An antibody at this site on a cupin type-2 domain-containing protein has to fit a surface made mostly of loops, where prolines and histidines lie among charged side chains and exposed backbone. The problem is to cover the nonpolar patches without stranding polar groups. All structures and outcomes here come from model predictions, not from experiments.

Target sequence: MQEVPQAASETVEVVDGVHLTQLAAGEAMSVQHFHIEPSAVVPEHSHPHEQVGYVITGTLTFEVDGEEFVVGPGDSYVVPGDEPHGAENRRDDPVSGIDVFSPPRTDPDWLD

Starting antibody Fv: VH: EVQLVESGGGLVQPGGSLRLSCAASGFKLEIYYMHWVRQAPGKGLEWVASIGVFERSISYADSVKGRFTISADTSKNTAYLQMNSLRAEDTAVYYCARHGNGAFDYWGQGTLVTVSS VL: DIQMTQSPSSLSASVGDRVTITCRASQSIFNYLAWYQQKPGKAPKLLIYSADTLESGVPSRFSGSRSGTDFTLTISSLQPEDFATYYCQQLWSDSYTFGQGTKVEIK

A model of the two together, with the target as the first chain:
């Protein structure tokens, strides 16, 4: 067993208002915390990893293939690997939650 | 229609440098992971580098780490491979490829890099 | 790095033959495997993704299967245009390793 405190992990602002923190990672999956400021936009993107998420606070609006999905506190979602998706915080309060990825997303080199 | 066009290959001496370009059309480069794959004459395919532009996720094969740099310019919809400290064993056709639907679904035609005295 | 051991390295076959090519991964990669066809002087062409799913436009004589870490590409009835080199590739890890290739030649 290994614990990974959020306070000991580095948070990176990947685009304006979108903060990601890599947390625990095992052989099969990894956990990432997100914090998205009011009005911030996660641009449309894709990645090989299947993404299973859970919203802790606030409300997150996804856009997938022209369709919108609104996810509030306590709700979860799955984005298949390689599916292009975007997200936006359309409200006045921050949104936070976690994403679980498989394969694990361990140590992207964007900080170097 | 999705297209990838590599350019910038040529003859270079050992220790030299070269920059390859991969011009993408028919899709936004920042949406998909992009890869460089090389193939030495008469040999198999070797993955070289990857970039996920949004997450700034970059990875390299051990054989090129510290010498090659992958990057992208989203305003030009183009990915790049900067190759420094070139060696004879870097001689290959270099392909760029898009990552979609669980595979490298689109490939360019390749550009030849020859490293020789 | 995950090693992909492809076999055979080459084979000779006649039109109409059933051809089987295998890849073994050095660890579990689940279904994160693709098969590519490459003809001389050309870029690789995707045949199969997710171990067993045919890419759009690929003839149904091509099929893929998985048993644990063993993966198989099958051509049920070899055609003249199928003489090429075939590669498997794992996409589980960020090293994206290819097998060494299998050259399918006319007998």
């Amino acid at each position: 067993m290994q614990e990974v405190p959020q306070a000991a992990s580095e948070t990176v602002e990947v685009v304006d208002g979108v903060h990601l923190t890599q947390l625990a990672a095992g052989e099969a999956m990894s956990v990432q915390h997100f914090h998205i400021e009011p009005s911030a936009v996660v641009p449309e993107h894709s990645h090989p990893h299947e993404q299973v998420g859970y919203v802790i606070t606030g409300t997150l609006t996804f856009e997938v293939d022209g369709e919108e999905f609104v996810v509030g506190p306590g709700d979860s979602y799955v984005v298949p690997g390689d599916e292009p998706h975007g997200a936006e915080n359309r409200r006045d309060d921050p949104v936070s939650g976690i994403d679980v990825f498989s394969p694990p997303r361990t140590d992207p080199d964007w900080l170097d | 229609e999705v297209q990838l066009v590599e350019s910038g290959g040529g003859l270079v001496q050992p220790g030299g440098s070269l920059r390859l370009s991969c011009a993408a059309s028919g899709f936004k480069l920042e949406i998909y992971y992009m890869h460089w794959v090389r193939q030495a004459p008469g040999k198999g395919l070797e993955w070289v580098a990857s970039i996920g532009v949004f997450e700034r996720s970059i990875s390299y094969a051990d054989s090129v780490k510290g010498r090659f740099t992958i990057s992208a310019d989203t305003s030009k919809n183009t990915a790049y491979l900067q190759m420094n400290s070139l060696r004879a064993e870097d001689t290959a056709v270099y392909y760029c490829a898009r990552h979609g639907n669980g595979a490298f679904d689109y490939w360019g035609q390749g550009t030849l890099v020859t490293v020789s005295s | 790095d995950i090693q992909m051991t492809q076999s055979p390295s080459s084979l000779s076959a006649s039109v109409g033959d059933r051809v089987t090519i295998t890849c073994r991964a050095s660890q579990s990669i689940f279904n994160y495997l693709a098969w590519y066809q490459q003809k001389p002087g050309k870029a690789p062409k995707l045949l199969i993704y997710s171990a067993d799913t045919l890419e759009s436009g690929v003839p149904s004589r091509f099929s893929g299967s998985r048993s644990g870490t063993d993966f198989t590409l099958t051509i049920s009835s070899l055609q003249p245009e199928d003489f090429a080199t075939y590669y498997c590739q794992q996409l589980w890890s960020d090293s994206y390793t290819f097998g060494q290739g299998t050259k399918v030649e006319i007998k």

Binder residues carry HC or LC, for heavy or light chain, and unprefixed residues belong to the target. Numbering runs sequentially along each chain. Each variant is compared with the parent sequence, the best design up to that point.

Note on HC p.Ser57Thr/LC p.Phe30Asp: predicted binding goes up. HC Ser57, in CDR-H2, has no lasting contact, while the threonine just grazes Arg105. LC position 30, in CDR-L1, stays off the target with either residue, and HC Asn101 loses its backbone hydrogen bond to Asp82. These contacts do not explain the gain. Both changes enter the parent sequence.

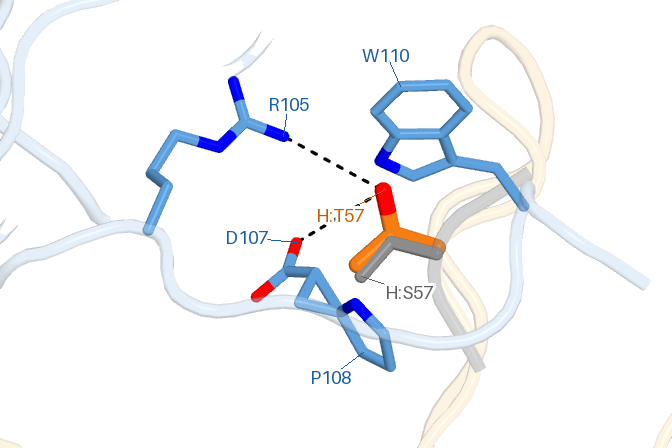
HC p.Ser57Thr with target Arg105, Asp107, Pro108 and Trp110, showing the old side chain in gray, the new in orange and the target residues in blue. Each close-up shows one of several predicted models, with close polar atoms joined by dashes; the text goes by what most predictions agree on, which may be fewer bonds.

HC p.Glu30Ser/HC p.Tyr33Arg in the binder: predicted to bind far more poorly than the parent sequence. In the parent's CDR-H1, HC Glu30 only brushes Glu44 and His45, but HC Tyr33 rests against His47 and Pro48 and hydrogen-bonds to Arg105. The variant has no reliable modelled pose. Trading that ring for a positive charge near Arg105 is a plausible cause, though neither change is tested alone. Both are dropped.

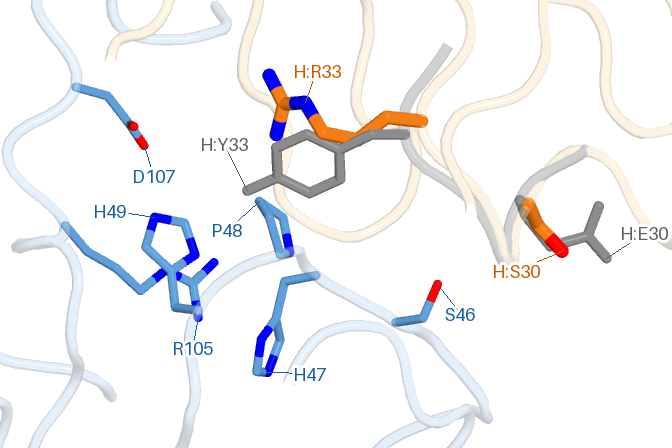
HC p.Glu30Ser/HC p.Tyr33Arg with target His47, Pro48, His49 and Arg105.

On the matter of HC p.Asp105Ala, predicted binding is essentially unaffected. Neither residue at this CDR-H3 position holds a contact with the target. Elsewhere, HC Ile58 comes to lie against Leu111 and LC Trp92 against Pro104, without evident benefit. The parent sequence stands.

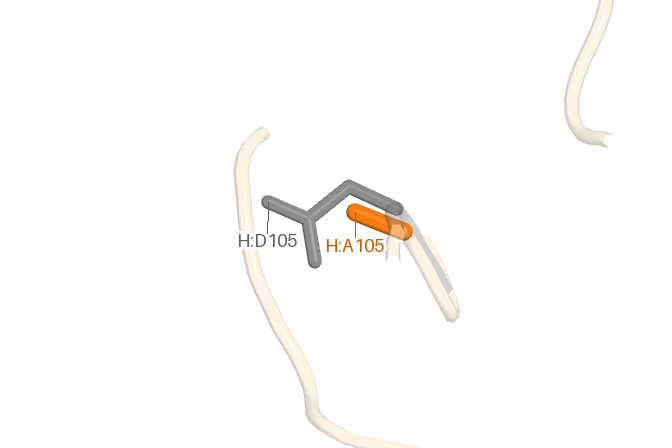
HC p.Asp105Ala, with no target residue close enough to draw.

Note on HC p.Asn101Tyr/LC p.Tyr32Val: predicted binding goes down. In CDR-H3, the tyrosine presses against Asp82, which HC Asn101 only skims, and HC His99 gains a hydrogen bond to that aspartate. In CDR-L1, however, valine loses the contact LC Tyr32 makes with Pro103. Aromatic rings pair well with proline, so this loss may outweigh the gains. Neither change is kept.

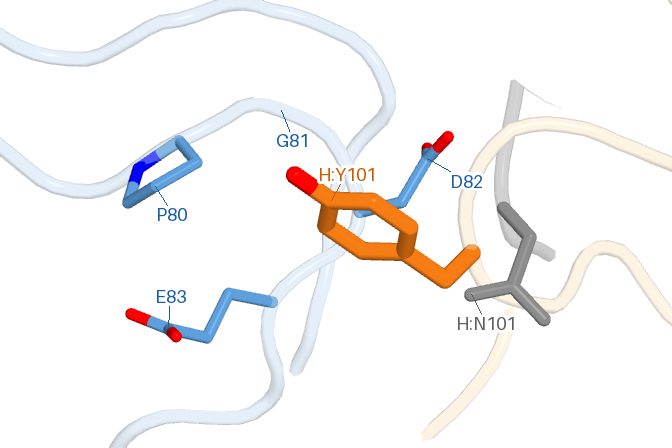
HC p.Asn101Tyr with target Pro80, Gly81, Asp82 and Glu83.

HC p.Phe54Tyr/LC p.Tyr32Ile in the binder: expected to bind much more weakly than the parent sequence. The CDR-H2 tyrosine keeps the phenylalanine's neighbours, Val14, Val15, Val42, Pro43 and His45, but brings a hydroxyl into largely nonpolar surroundings. LC Ile32, like valine, fails to hold Pro103. Either could be costly, and new contacts from HC Arg56 to Asp112 and HC Ile58 to Leu111 do not compensate. The variant is discarded.

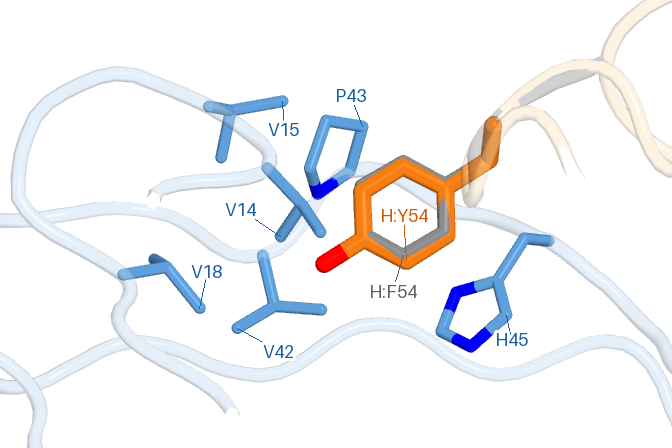
HC p.Phe54Tyr with target Val14, Val15, Val42, Pro43 and His45.

On the matter of HC p.Gly102Leu/LC p.Trp92Asn, predicted binding suffers. The CDR-H3 leucine preserves the glycine's backbone hydrogen bond to Asp82 and adds packing against Gly81 and Asp82. In CDR-L3, LC Trp92 covers Pro103, which asparagine hardly reaches. The variant may be giving up useful ring contact while setting a greasy side chain beside a carboxylate. Both changes are left behind.

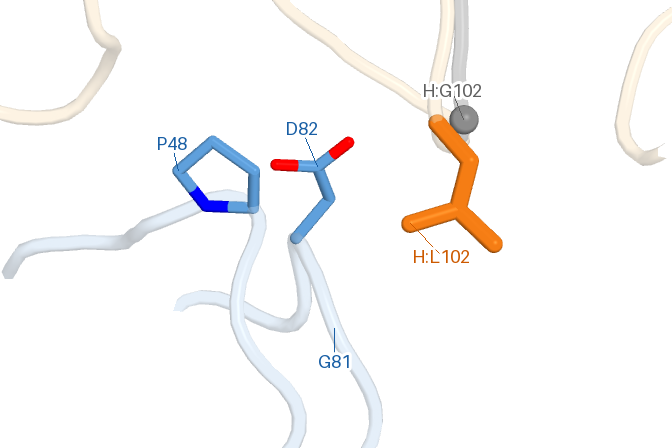
HC p.Gly102Leu with target Pro48, Gly81 and Asp82.

Note on HC p.His99Asn: predicted binding goes up. This CDR-H3 asparagine stays against Pro48, as the histidine does, and adds a hydrogen bond to Asp82. HC Asn101 regains its backbone bond to Asp82, and LC Tyr32 bonds to the backbone of Ser102. An amide is a natural donor for a carboxylate, and the added bonds may account for the gain in this background. The change joins the parent sequence.

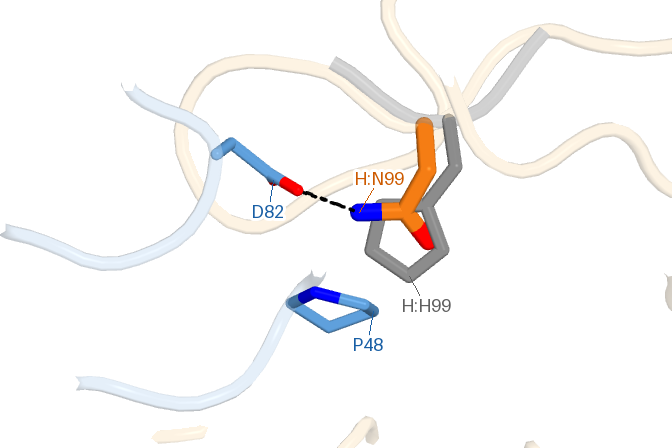
HC p.His99Asn with target Pro48 and Asp82.

HC p.Phe54Arg/LC p.Leu91Asp in the binder: predicted to be a far poorer binder than the parent sequence. Arginine gives up Val15 and Val42, lies along Pro43, Glu44 and His45, and hydrogen-bonds to the Glu44 backbone. HC Tyr33 loses its bond to Arg105, while HC Glu55 and HC Arg56 pick up His47 and Val14. LC position 91, in CDR-L3, merely grazes Pro103 before and after. The cost of shielding either new charge from water could explain the loss. Neither change is retained.

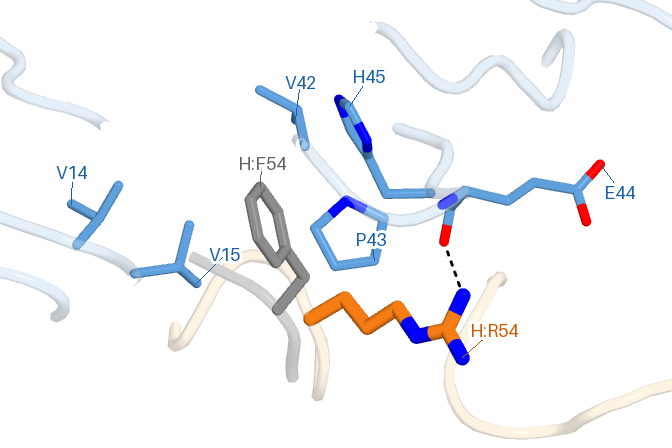
HC p.Phe54Arg with target Val15, Val42, Pro43, Glu44 and His45.

On the matter of HC p.Tyr32Phe, computed binding is about the same. Both rings sit against Pro84 from CDR-H1, which suggests that the hydroxyl contributes little. HC Arg56 gains a backbone-to-backbone hydrogen bond with Trp110, to no clear effect. The parent sequence keeps its tyrosine.

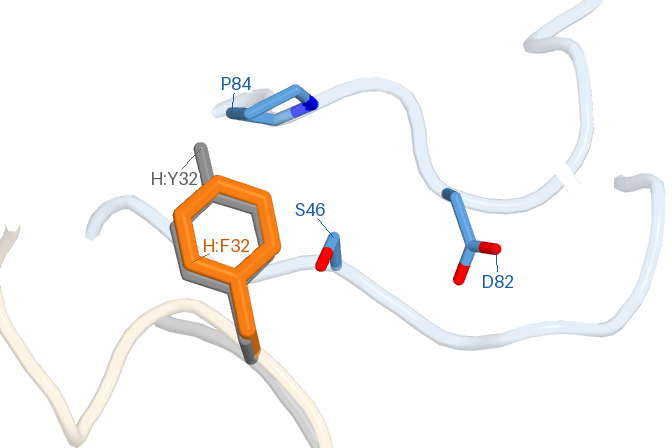
HC p.Tyr32Phe with target Ser46, Asp82 and Pro84.

Note on HC p.Ile31Tyr/LC p.Trp92Tyr: predicted binding goes down sharply. HC Ile31, in CDR-H1, nestles among Glu44, His45 and Pro84 while its backbone makes two hydrogen bonds to Ser46. LC Trp92 spans Ala28, Pro103 and Pro104. With both replaced, the model cannot place the antibody confidently. A bulky ring at HC position 31 may dislodge the backbone pairing, but the loss of the indole could matter too. Both changes are dropped.

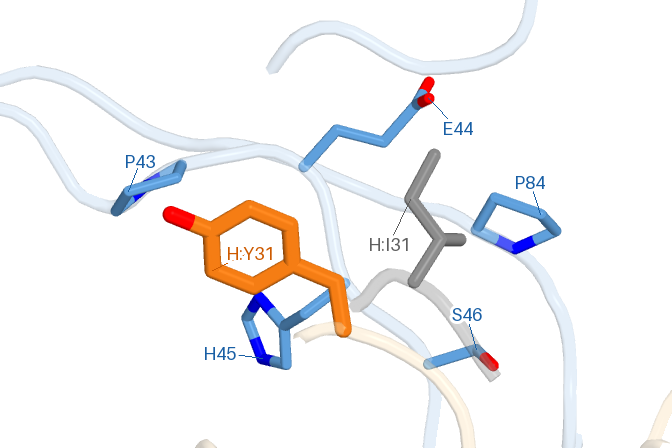
HC p.Ile31Tyr with target Glu44, His45, Ser46 and Pro84.

HC p.Thr57Arg/LC p.Tyr96Trp in the binder: predicted to be on par with the parent sequence. HC Thr57 lightly touches Arg105, Pro108 and Asp109. Arginine packs against the first two and bonds to the Thr106 backbone, but puts its charge beside that of Arg105. In CDR-L3, tryptophan firms up a faint contact with Pro48. HC Glu55 gains His47, and HC Tyr33 loses its bond to Arg105. Gains and penalties may cancel, and the parent sequence stays.

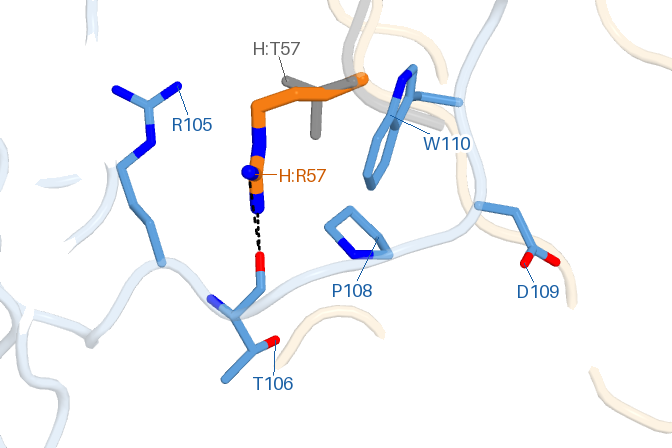
HC p.Thr57Arg with target Arg105, Thr106, Pro108 and Asp109.

On the matter of HC p.Tyr33Asn/HC p.Arg56Leu, predicted binding suffers badly. The changes remove the ring that covers His47 and Pro48, along with a CDR-H2 arginine that lies on Leu111 and forms a salt bridge with Asp112. No trustworthy pose emerges. This is the second such result without HC Tyr33, which suggests the ring matters, although the lost charge pair is also a candidate. Neither change goes forward.

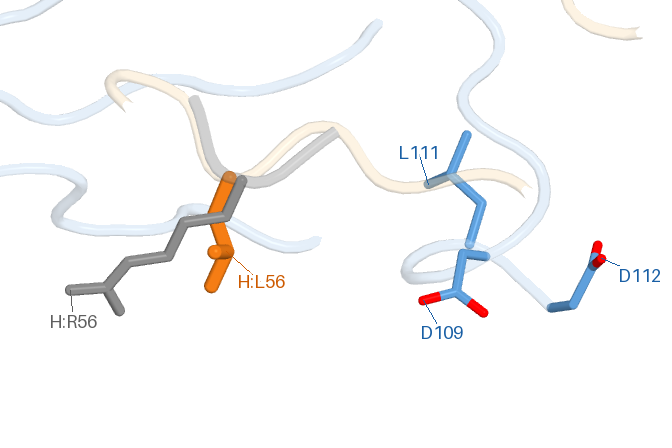
HC p.Arg56Leu with target Asp109, Leu111 and Asp112.

Note on HC p.Phe54Asn/HC p.Glu55Asp: predicted binding goes up. Asparagine leaves Val15 and Val42 for Pro43, Glu44 and His45, and bonds to the Glu44 backbone. Arginine makes those same contacts in a much poorer variant, so the bond alone is not enough, and a small neutral donor may fit better. The shorter HC Asp55 keeps the salt bridge to Arg105 and adds packing on His45 and His47. HC Ile51 reaches Leu111, HC Arg56 bonds to the Val14 backbone, and HC Tyr33 gains Ser46 while losing its bond to Arg105. The two changes share the credit and enter the parent sequence.

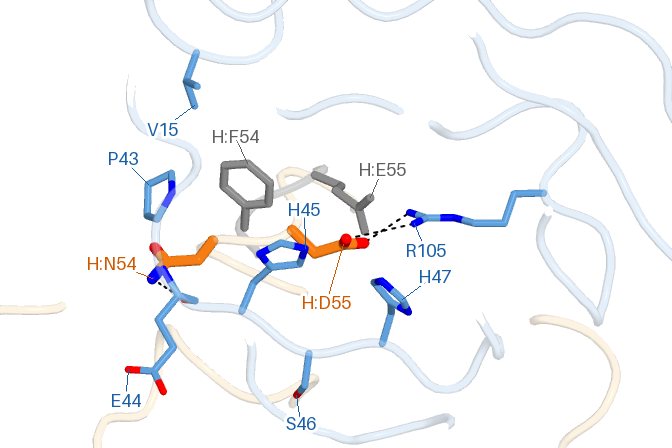
HC p.Phe54Asn/HC p.Glu55Asp with target Pro43, Glu44, His45, His47 and Arg105.

HC p.Glu30Gln/HC p.Gly100Asn in the binder: expected to bind far less well than the parent sequence. HC Glu30 only skims Glu44, and HC Gly100 only skims Asp82, yet the variant has no dependable pose. Such light contacts do not explain the result. CDR-H3 may need the backbone freedom of glycine, or the acid may have an indirect role. Both changes are discarded.

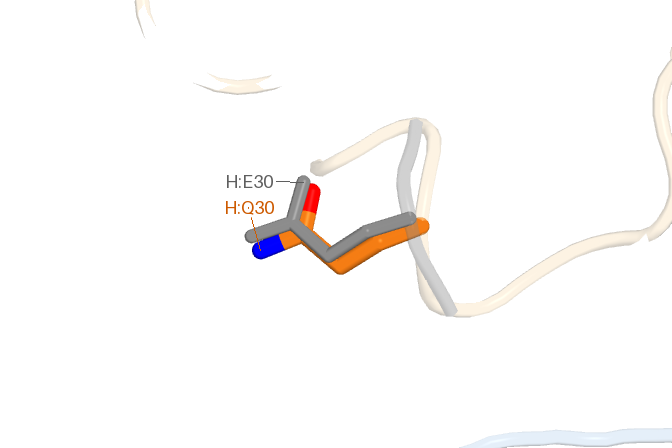
HC p.Glu30Gln, with the variant laid onto the parent's pose and no target residue close enough to draw.

On the matter of HC p.Asp55Asn/HC p.Ala103Gly, predicted binding suffers greatly. Asparagine keeps His45 and bonds to the Ser46 backbone, but loses His47 and the salt bridge to Arg105. In CDR-H3, glycine gives up the alanine's faint touch on Asp82. Contacts from HC Tyr33 to Ser46, HC Asn54 to Glu44 and HC Arg56 to Leu111 also fall away. Since aspartate and asparagine are so alike in shape, the missing charge is the likeliest cause, though a looser CDR-H3 may contribute. The parent sequence is unchanged.

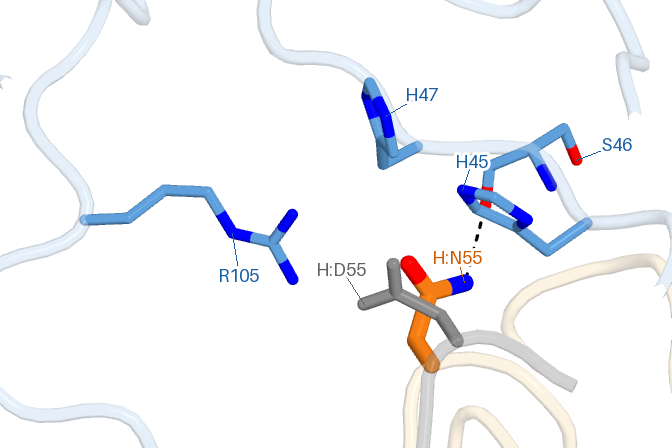
HC p.Asp55Asn with target His45, Ser46, His47 and Arg105.

Note on HC p.Gly102Leu/LC p.Trp92Phe: predicted binding goes down. Leucine retains the backbone bond to Asp82 and packs against Pro48, Gly81 and Asp82. Phenylalanine holds Pro103 and Pro104 but misses Ala28, which the larger indole reaches. Both variants with HC Leu102 also lack LC Trp92, so the two effects cannot be separated. Neither change is kept.

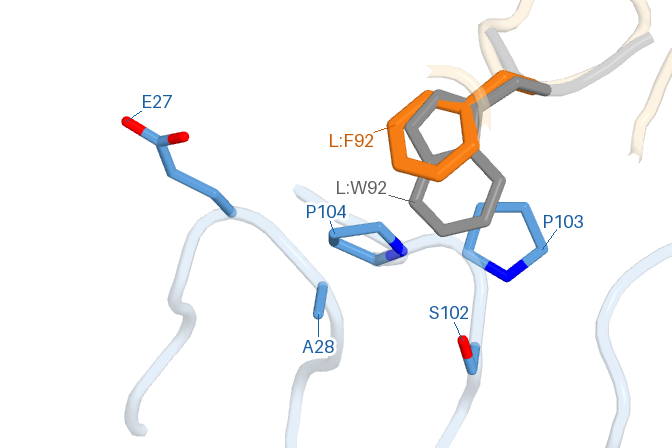
LC p.Trp92Phe with target Ala28, Ser102, Pro103 and Pro104.

HC p.Asn99His/HC p.Asp105Ala in the binder: predicted to bind better than the parent sequence. The restored histidine exchanges the hydrogen bond to Asp82 for packing on Pro48. HC position 105 remains off the target, and HC Tyr33 loses its contact with Ser46. Earlier, asparagine outperforms histidine and the alanine alone is neutral, so the preference seems to depend on the surrounding sequence in a way the contacts do not explain. Both changes are kept.

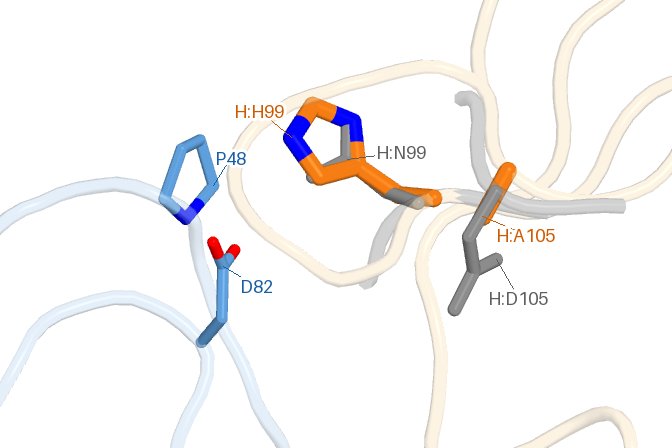
HC p.Asn99His/HC p.Asp105Ala with target Pro48 and Asp82.

This variant is the best overall, with a confidently modelled interface and far better predicted binding than the start. It carries HC p.Phe54Asn/HC p.Glu55Asp/HC p.Ser57Thr/HC p.Asp105Ala/LC p.Phe30Asp.

Final antibody Fv: VH: EVQLVESGGGLVQPGGSLRLSCAASGFKLEIYYMHWVRQAPGKGLEWVASIGVNDRTISYADSVKGRFTISADTSKNTAYLQMNSLRAEDTAVYYCARHGNGAFAYWGQGTLVTVSS VL: DIQMTQSPSSLSASVGDRVTITCRASQSIDNYLAWYQQKPGKAPKLLIYSADTLESGVPSRFSGSRSGTDFTLTISSLQPEDFATYYCQQLWSDSYTFGQGTKVEIK

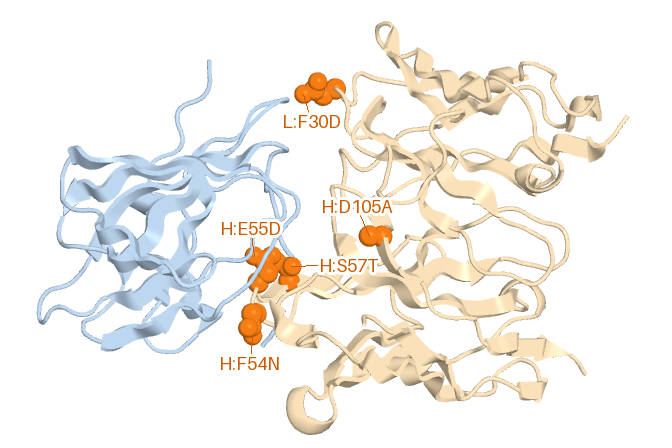
The final complex, with the target in pale blue, the binder in pale orange and the side chains that differ from the start as orange spheres.

For this target, the predictions favor a heavy chain that grips the stretch from Pro43 to Pro48. That means isoleucine at HC 31 with its backbone paired to Ser46, tyrosine at HC 33 over His47 and Pro48, and a small neutral donor at HC 54 together with a short acid at HC 55 facing Arg105. HC Arg56 bridges Val14 and the target's tail at Leu111 and Asp112, where HC Ile51, HC Thr57 and HC Ile58 add further contact. Rings suit the prolines: tyrosine or phenylalanine at HC 32 for Pro84, LC Tyr32 for Pro103, and LC Trp92 across Ala28, Pro103 and Pro104. In CDR-H3, the favored designs keep HC Gly100 and HC Gly102, the latter bonding to Asp82, with histidine or asparagine at HC 99 according to context.

The predictions disfavor losing the ring at HC 33 or LC 32, shrinking LC Trp92, neutralizing HC Asp55, enlarging HC Ile31 or the CDR-H3 glycines, and placing tyrosine or arginine at HC 54. These cautions all come from paired changes, so each is an inference, and added contacts alone are no guarantee of better predicted binding.